How does a nanobody grip a surface where greasy helical side chains lie among lysines, beside a strand whose backbone can form hydrogen bonds? That was the problem posed by this site on the bacterial UPF0102 protein GCM10007966_14210. Every structure and binding outcome here came from computation rather than experiment.

The target sequence was: MSQQIGFAAEEEAKEHLISQGLKLIETNYRSKLGEIDLIMRDKDYLVFIEVRARASKAYGGALASVNYQKQQKLIKTALFYLMQKKIHHNLPIRFDVVSLEGKPYQINWIKNAFGVGL

The starting nanobody was: QWQLVESGGGLVQAGGSLRLSCTASGFTIDDALMGWYRQTAGNEREWVAWILTESFTLYADSVKGRFTISRDNAKNTVYLQMNSLKPEDTAVYYCAALVIDLPAAGAKEYWGQGTPVTVSS

Predicted structure:
């Protein structure tokens, strides 16, 4: 089922990022505005992470698959998270994309994916 | 260079209405969490309402059903329509914005200087 593929991809992304030194804060944050797959801390950064899985490498990278409307929804959801947690001033934040592509999955981690030339 | 400027405050009798405006310059409200707070002398600022999209608003219990927050992105302006005003609504009303600044990668908080509202009995 597609839901099972999504859970597996999110778990693999989480484990990879933890192995890279990130600390988990929350998984699958849900709000009326939308969802955030992973929320983690990378040193001083609070990082909001979108996980994308593709069975084929024939398509472009994960950044190409996160359209403007999805990016805006993630930004608004992150704003709501920050307000609810009272974490809004003097805090570095980042939006990353983790793409798991092919079978077996190859992991591509794109830091600061929304602020780079888009 | 950024600025939030409130207007529309004043003196009104109980049961009356006022419409507050907050116009932003130096940044766009399109992706901002916009809100209204109010403060009486000697007290902390009290949250009144937030708006993130035209269809996603939140209100403090004390103002639900009486106040309506709205936004006009083309005018870079947020409104607070205050109906059925009571003397306890007397306060200085502040506009606030929370913005994620990409690629600077930080949350930014902006406040206006406030507009006083007095509701006489």
């Amino acid at each position: 089922m597609s839901q099972q593929i999504g859970f597996a991809a999110e778990e693999e992304a989480k484990e990879h990022l933890i192995s890279q030194g990130l600390k988990l804060i929350e998984t699958n944050y849900r709000s009326k505005l939308g969802e955030i797959d992973l929320i983690m801390r990378d040193k001083d950064y609070l990082v909001f992470i979108e996980v994308r899985a593709r069975a084929s490498k024939a398509y472009g990278g994960a950044l190409a698959s996160v359209n403007y409307q999805k990016q805006q929804k993630l930004i608004k959801t992150a704003l709501f998270y920050l307000m609810q947690k009272k974490i809004h001033h003097n805090l570095p934040i980042r939006f990353d994309v983790v793409s798991l592509e092919g079978k077996p999955y190859q992991i591509n981690w794109i830091k600061n994916a929304f602020g780079v030339g888009l | 260079q950024w600025q939030l400027v409130e207007s529309g405050g004043g003196l009104v009798q109980a049961g009356g209405s006022l419409r507050l405006s907050c116009t932003a310059s130096g940044f766009t409200i399109d992706d901002a969490l916009m809100g209204w707070y109010r403060q009486t002398a000697g007290n902390e600022r009290e949250w009144v309402a937030w708006i993130l999209t035209e269809s996603f608003t939140l209100y403090a219990d004390s103002v639900k059903g009486r106040f309506t927050i709205s936004r006009d992105n083309a005018k870079n302006t947020v409104y607070l329509q205050m109906n059925s005003l009571k003397p306890e609504d007397t306060a200085v009303y502040y506009c606030a914005a929370l913005v994620i600044d990409l690629p600077a990668a930080g949350a930014k908080e902006y406040w206006g200087q406030g507009t006083p509202v007095t509701v006489s009995s």

Numbering ran sequentially along each chain, without an antibody scheme. Residues below belong to the binder unless assigned to the target.

The first step paired L33F in CDR1 with L52P in CDR2. L33 had touched target M83, and L52 target L33 and K76. Predicted engagement was comparable to the baseline, which was kept. F33 reached target L33, K76, L79, F80 and M83, while P52 met only target F80, so one position may have compensated for the other.

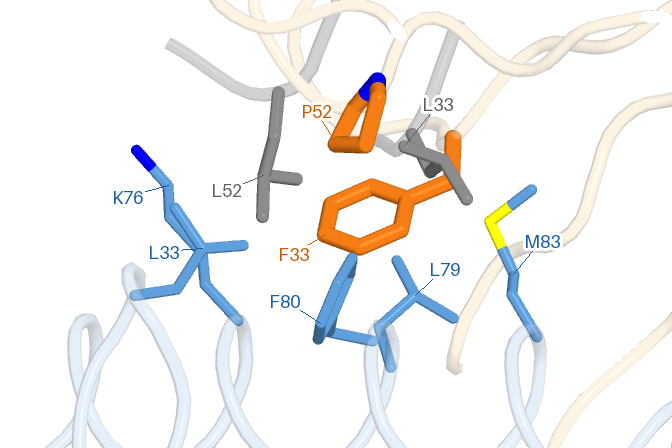
L33F and L52P, with old side chains gray, new ones orange, and target L33, K76, L79, F80 and M83 blue. Only one of the repeated predictions is pictured each time, with dashes for its possible hydrogen bonds; only those that persist from model to model count as bonds in the text.

Next came L33Y with L58V in CDR2, replacing leucines that lay against target M83 and F80, respectively. Binding was expected to decrease relative to the baseline. No reliable pose emerged, and neither substitution could be blamed alone.

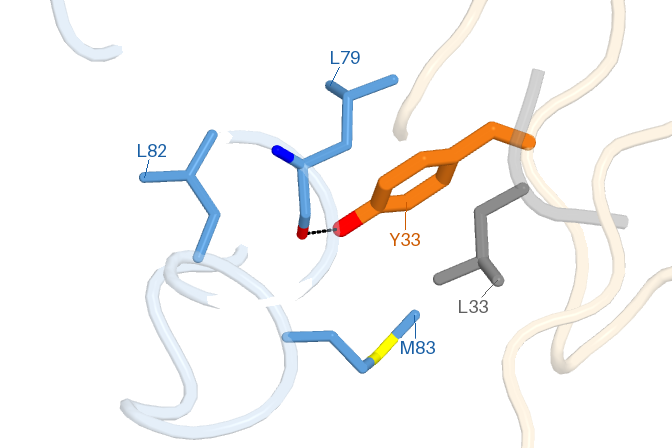
L33Y beside target L79, L82 and M83.

L98E placed a carboxylate in CDR3, where leucine had touched target L79. When it was made, predicted binding went down. The binder could not be placed confidently, but burying a charge against a hydrophobic helix was plausibly costly.

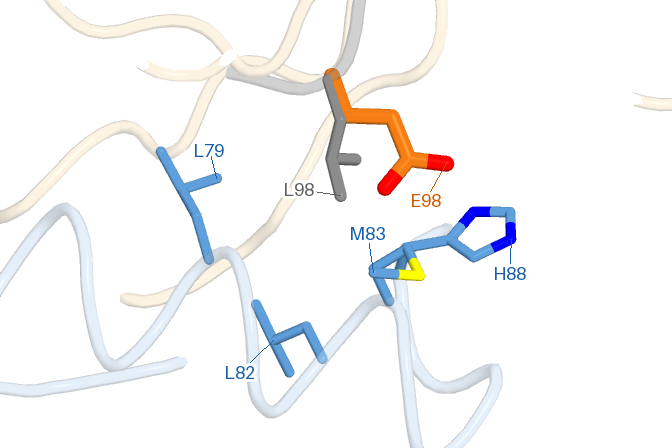
L98E, overlaid on the earlier pose, with target L79, L82, M83 and H88.

F56I replaced a CDR2 ring resting on target K32, L33 and F80. It seemed to enhance predicted affinity greatly, and became the baseline. Isoleucine kept those partners and added target M83. Elsewhere, D30 formed a salt bridge with target K76 and W50 reached target K86 and H88, although L98 and I100 lost some helix contacts. The smaller, branched side chain probably let the binder seat differently.

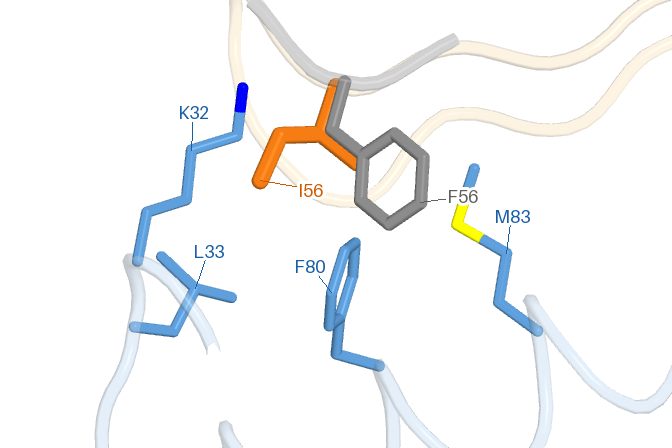
F56I, with the old binder overlaid on the new pose, among target K32, L33, F80 and M83.

G106A added a methyl group to a CDR3 glycine that grazed target L91, P92 and I93. In the model, it left the binder better at binding, and it was carried forward. A106 formed a backbone-to-backbone hydrogen bond with target I93, A107 packed against that residue, and L102 gained a backbone hydrogen bond to target N112. Alanine, being less flexible, may have steadied the loop along the strand.

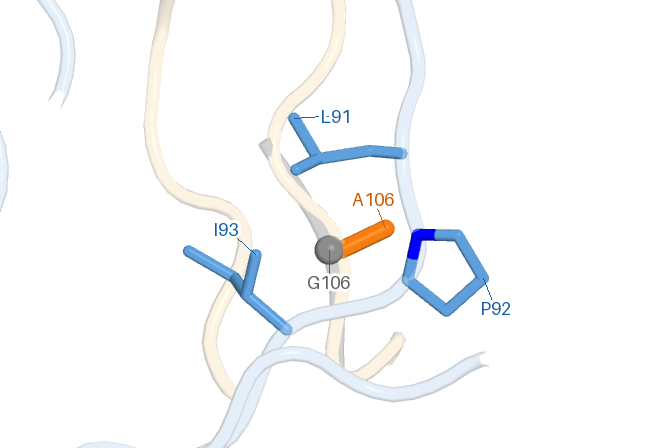
G106A beside target L91, P92 and I93.

I56L and I100W were then combined. I56 had contacted target K32, L33, F80 and M83, and I100, in CDR3, target I75, L79, I93 and F95. With this pair, modelled binding weakened sharply, leaving no dependable pose. Tryptophan may have been too large to fit between helix and strand, though its effect was not isolated.

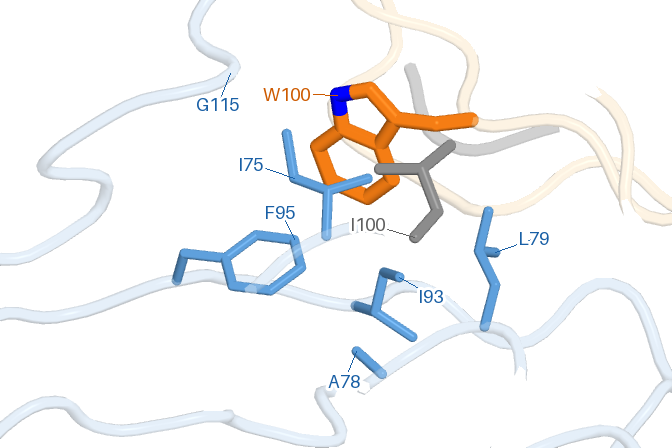
I100W among target I75, A78, L79, I93 and F95.

D31S removed a CDR1 charge that only brushed target Q72 and L79. Computed engagement remained close to the baseline, which stood. Serine was equally peripheral, suggesting little need for the carboxylate, and framework R71 drew near the like charge of target K76.

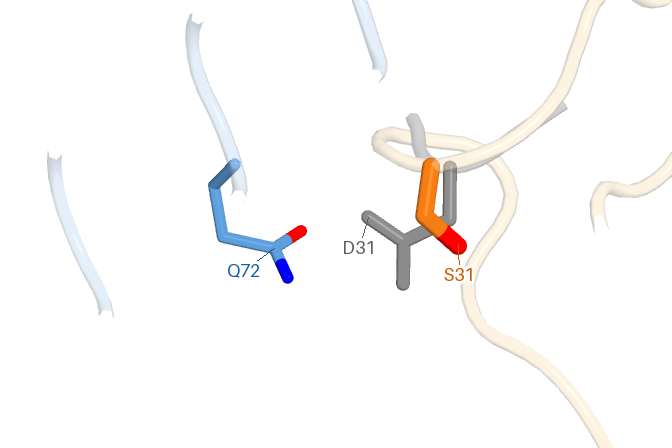
D31S near target Q72.

T53A trimmed a CDR2 threonine in light contact with target L33. Binding was expected to stay level, and threonine was retained. Alanine found no steady partner and L102 lost its bond to target N112, so neither contact seemed essential.

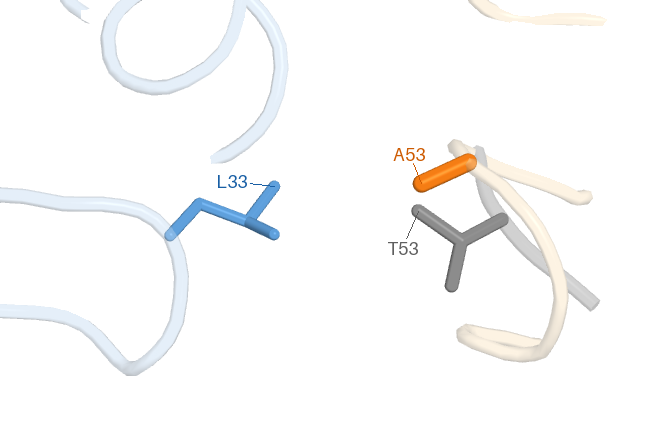
T53A near target L33.

K108Y put a ring on CDR3 where lysine skimmed target N90. That change sent predicted binding down. Tyrosine touched just as lightly, but the D30 salt bridge, the I56 contact with target M83 and the L102 bond to target N112 disappeared. The local contacts did not explain these distant losses.

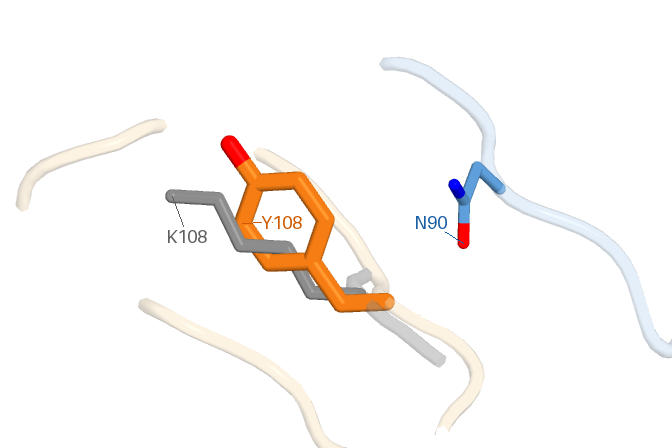
K108Y near target N90.

The following step joined L98H to K108N. L98 by then lay against target H88, while K108 grazed target N90. The pair seemed to diminish predicted affinity severely. Without a trustworthy pose the cause was uncertain, although a polar residue at 98 echoed L98E.

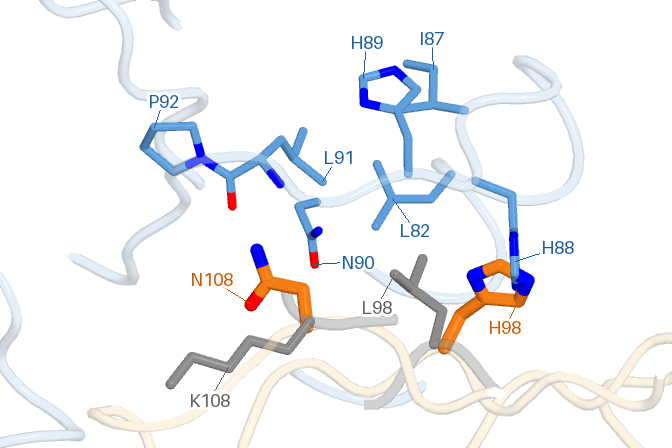
L98H and K108N, overlaid on the earlier pose, with target L82, H88 and N90.

A106I enlarged the alanine whose backbone paired with target I93. In the model, the binder appeared far worse at binding. I106 leaned on target L91 in place of that pairing, and hydrogen bonds from Y37 to target H88 and from L102 to target N112 vanished, despite some new packing elsewhere. The extra bulk probably pushed the loop off the strand.

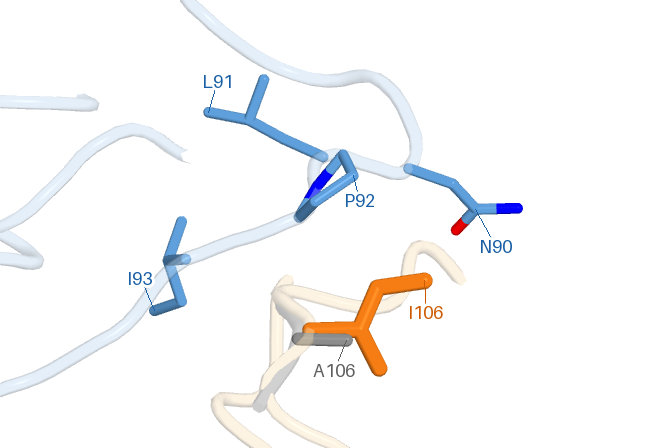
A106I beside target N90, L91, P92 and I93.

P103R and E109T both fell in CDR3. Proline had brushed target N112 and G115, while glutamate lay against target H89 and N90, with a backbone hydrogen bond to the latter. With both substitutions, predicted binding improved, setting a new baseline. T109 kept the backbone bond and added another hydrogen bond to target N90, and framework W47 met target H88. R103 had no stable partner, and L102 lost its bond to target N112. The contacts pointed toward threonine, but the credit could not be divided.

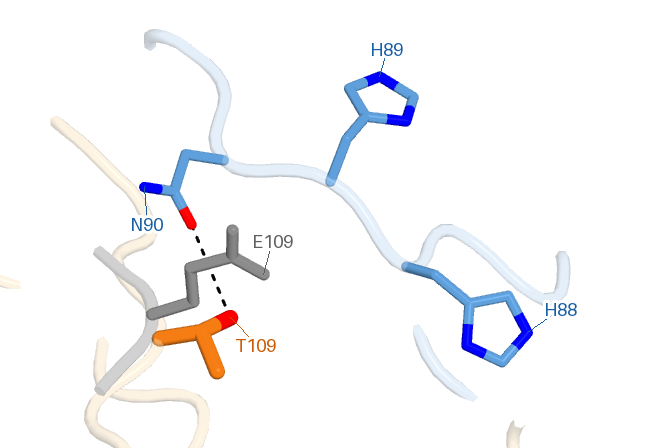
E109T beside target H88, N90 and H89.

L33E introduced an acid where CDR1 leucine touched target M83. Predicted engagement was reduced relative to the baseline. Glutamate still reached the methionine, probably a poor partner for a charge. L58 also lost target K86, and T109 traded a hydrogen bond to target N90 for one to the backbone of target H88.

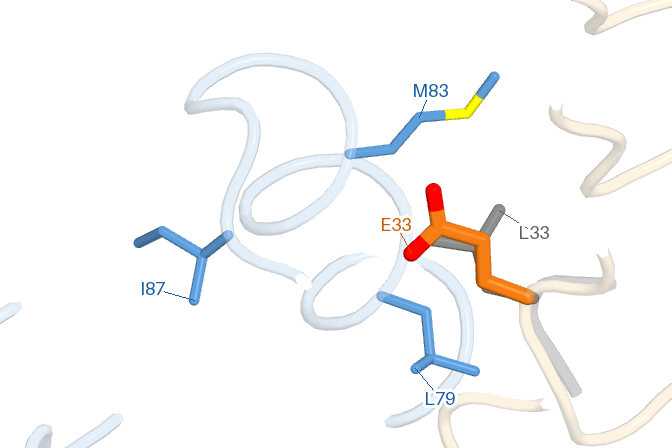
L33E beside target L79, M83 and I87.

W50N shrank a CDR2 tryptophan spanning target M83, K86 and H88. Binding was expected to remain level, so the baseline stayed. Asparagine kept only target M83, but W47 picked up target K86, perhaps covering for the missing ring.

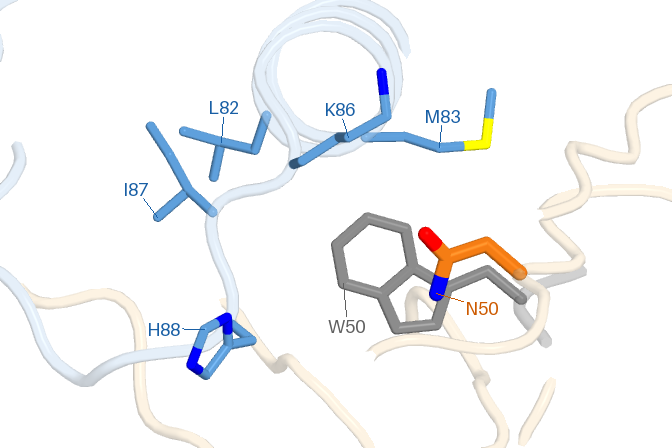
W50N among target M83, K86 and H88.

D31N swapped acid for amide at the CDR1 position skimming target Q72 and L79. Predicted binding stayed put, as did the baseline. Asparagine made the same faint contacts, consistent with the earlier tolerance of serine.

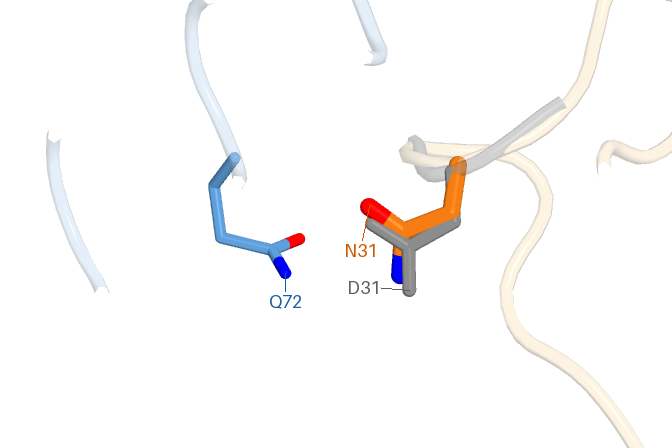
D31N near target Q72.

D30E lengthened the CDR1 acid that held target K76 through a salt bridge and a backbone hydrogen bond. It seemed to leave computed affinity intact, and aspartate was kept. Only the backbone bond survived, suggesting that the salt bridge contributed little.

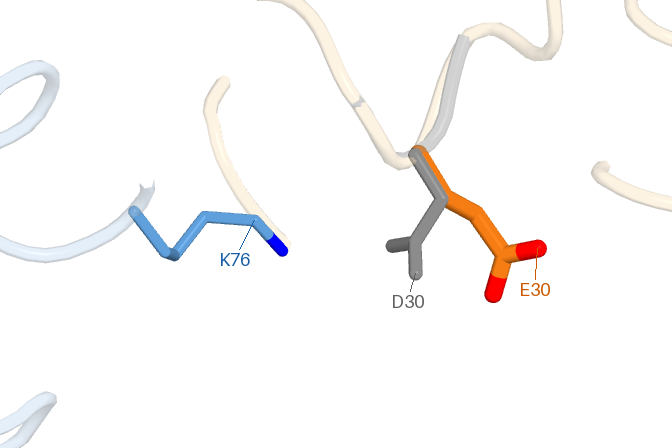
D30E beside target K76.

W50I and L52E altered CDR2 together. W50 had covered target M83, K86 and H88, and L52 target L33, K76, L79 and F80. In the model, this left the binder much worse at binding. The pose shifted, I50 kept only target M83, and E52 formed a salt bridge with target K76 while D30 lost both its links to that lysine. Since W50N had been tolerated, lost hydrophobic packing at 52 was the likelier cause, though it was not tested alone.

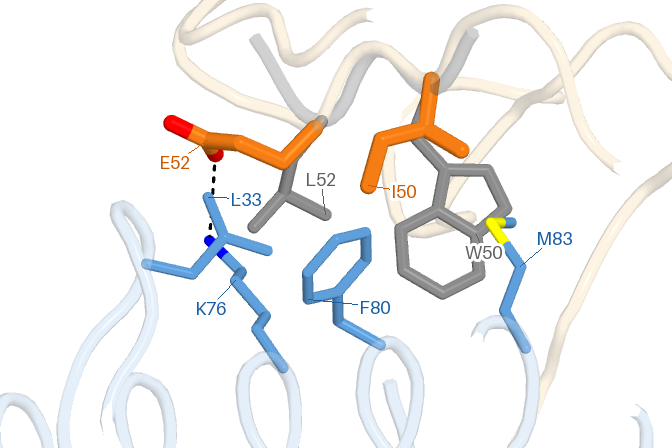
L52E and W50I, with the old binder overlaid on the new pose, among target L33, K76, F80 and M83.

The best design carried F56I, G106A, P103R and E109T. Its interface was confidently modelled, and it was predicted to bind far better than the start.

Its sequence was: QWQLVESGGGLVQAGGSLRLSCTASGFTIDDALMGWYRQTAGNEREWVAWILTESITLYADSVKGRFTISRDNAKNTVYLQMNSLKPEDTAVYYCAALVIDLRAAAAKTYWGQGTPVTVSS

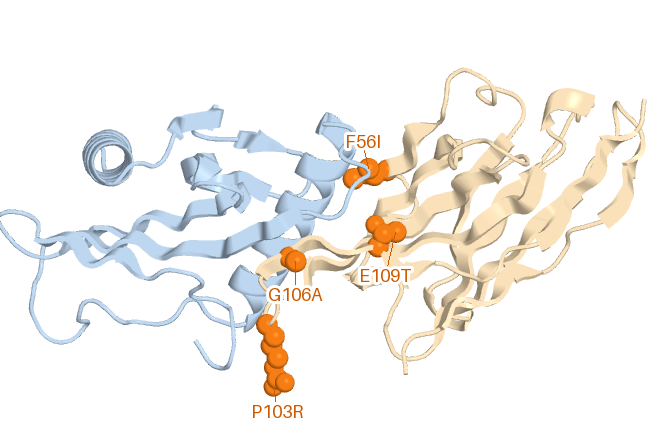
The final complex, with the target pale blue, the binder pale orange and the side chains that differ from the start as orange spheres.

What, then, did this target want? The predictions favored hydrophobic cover for its helix and neighboring residues, supplied by L33, L52, L58, L98, I100 and L102, with isoleucine strongly preferred to phenylalanine at 56. They favored CDR3 backbone pairing with target L91 and I93, with alanine at 106 outperforming both glycine and isoleucine. At the polar rim, the best design bonded to target K76 through D30, to target H88 through Y37, and to target N90 through T109, which arrived together with R103.

Positions 30, 31, 50 and 53 tolerated the single substitutions tried. The predictions argued against acids at 33 and 98, branched bulk at 106 and tyrosine at 108, and, less certainly, against an acid at 52 or tryptophan at 100.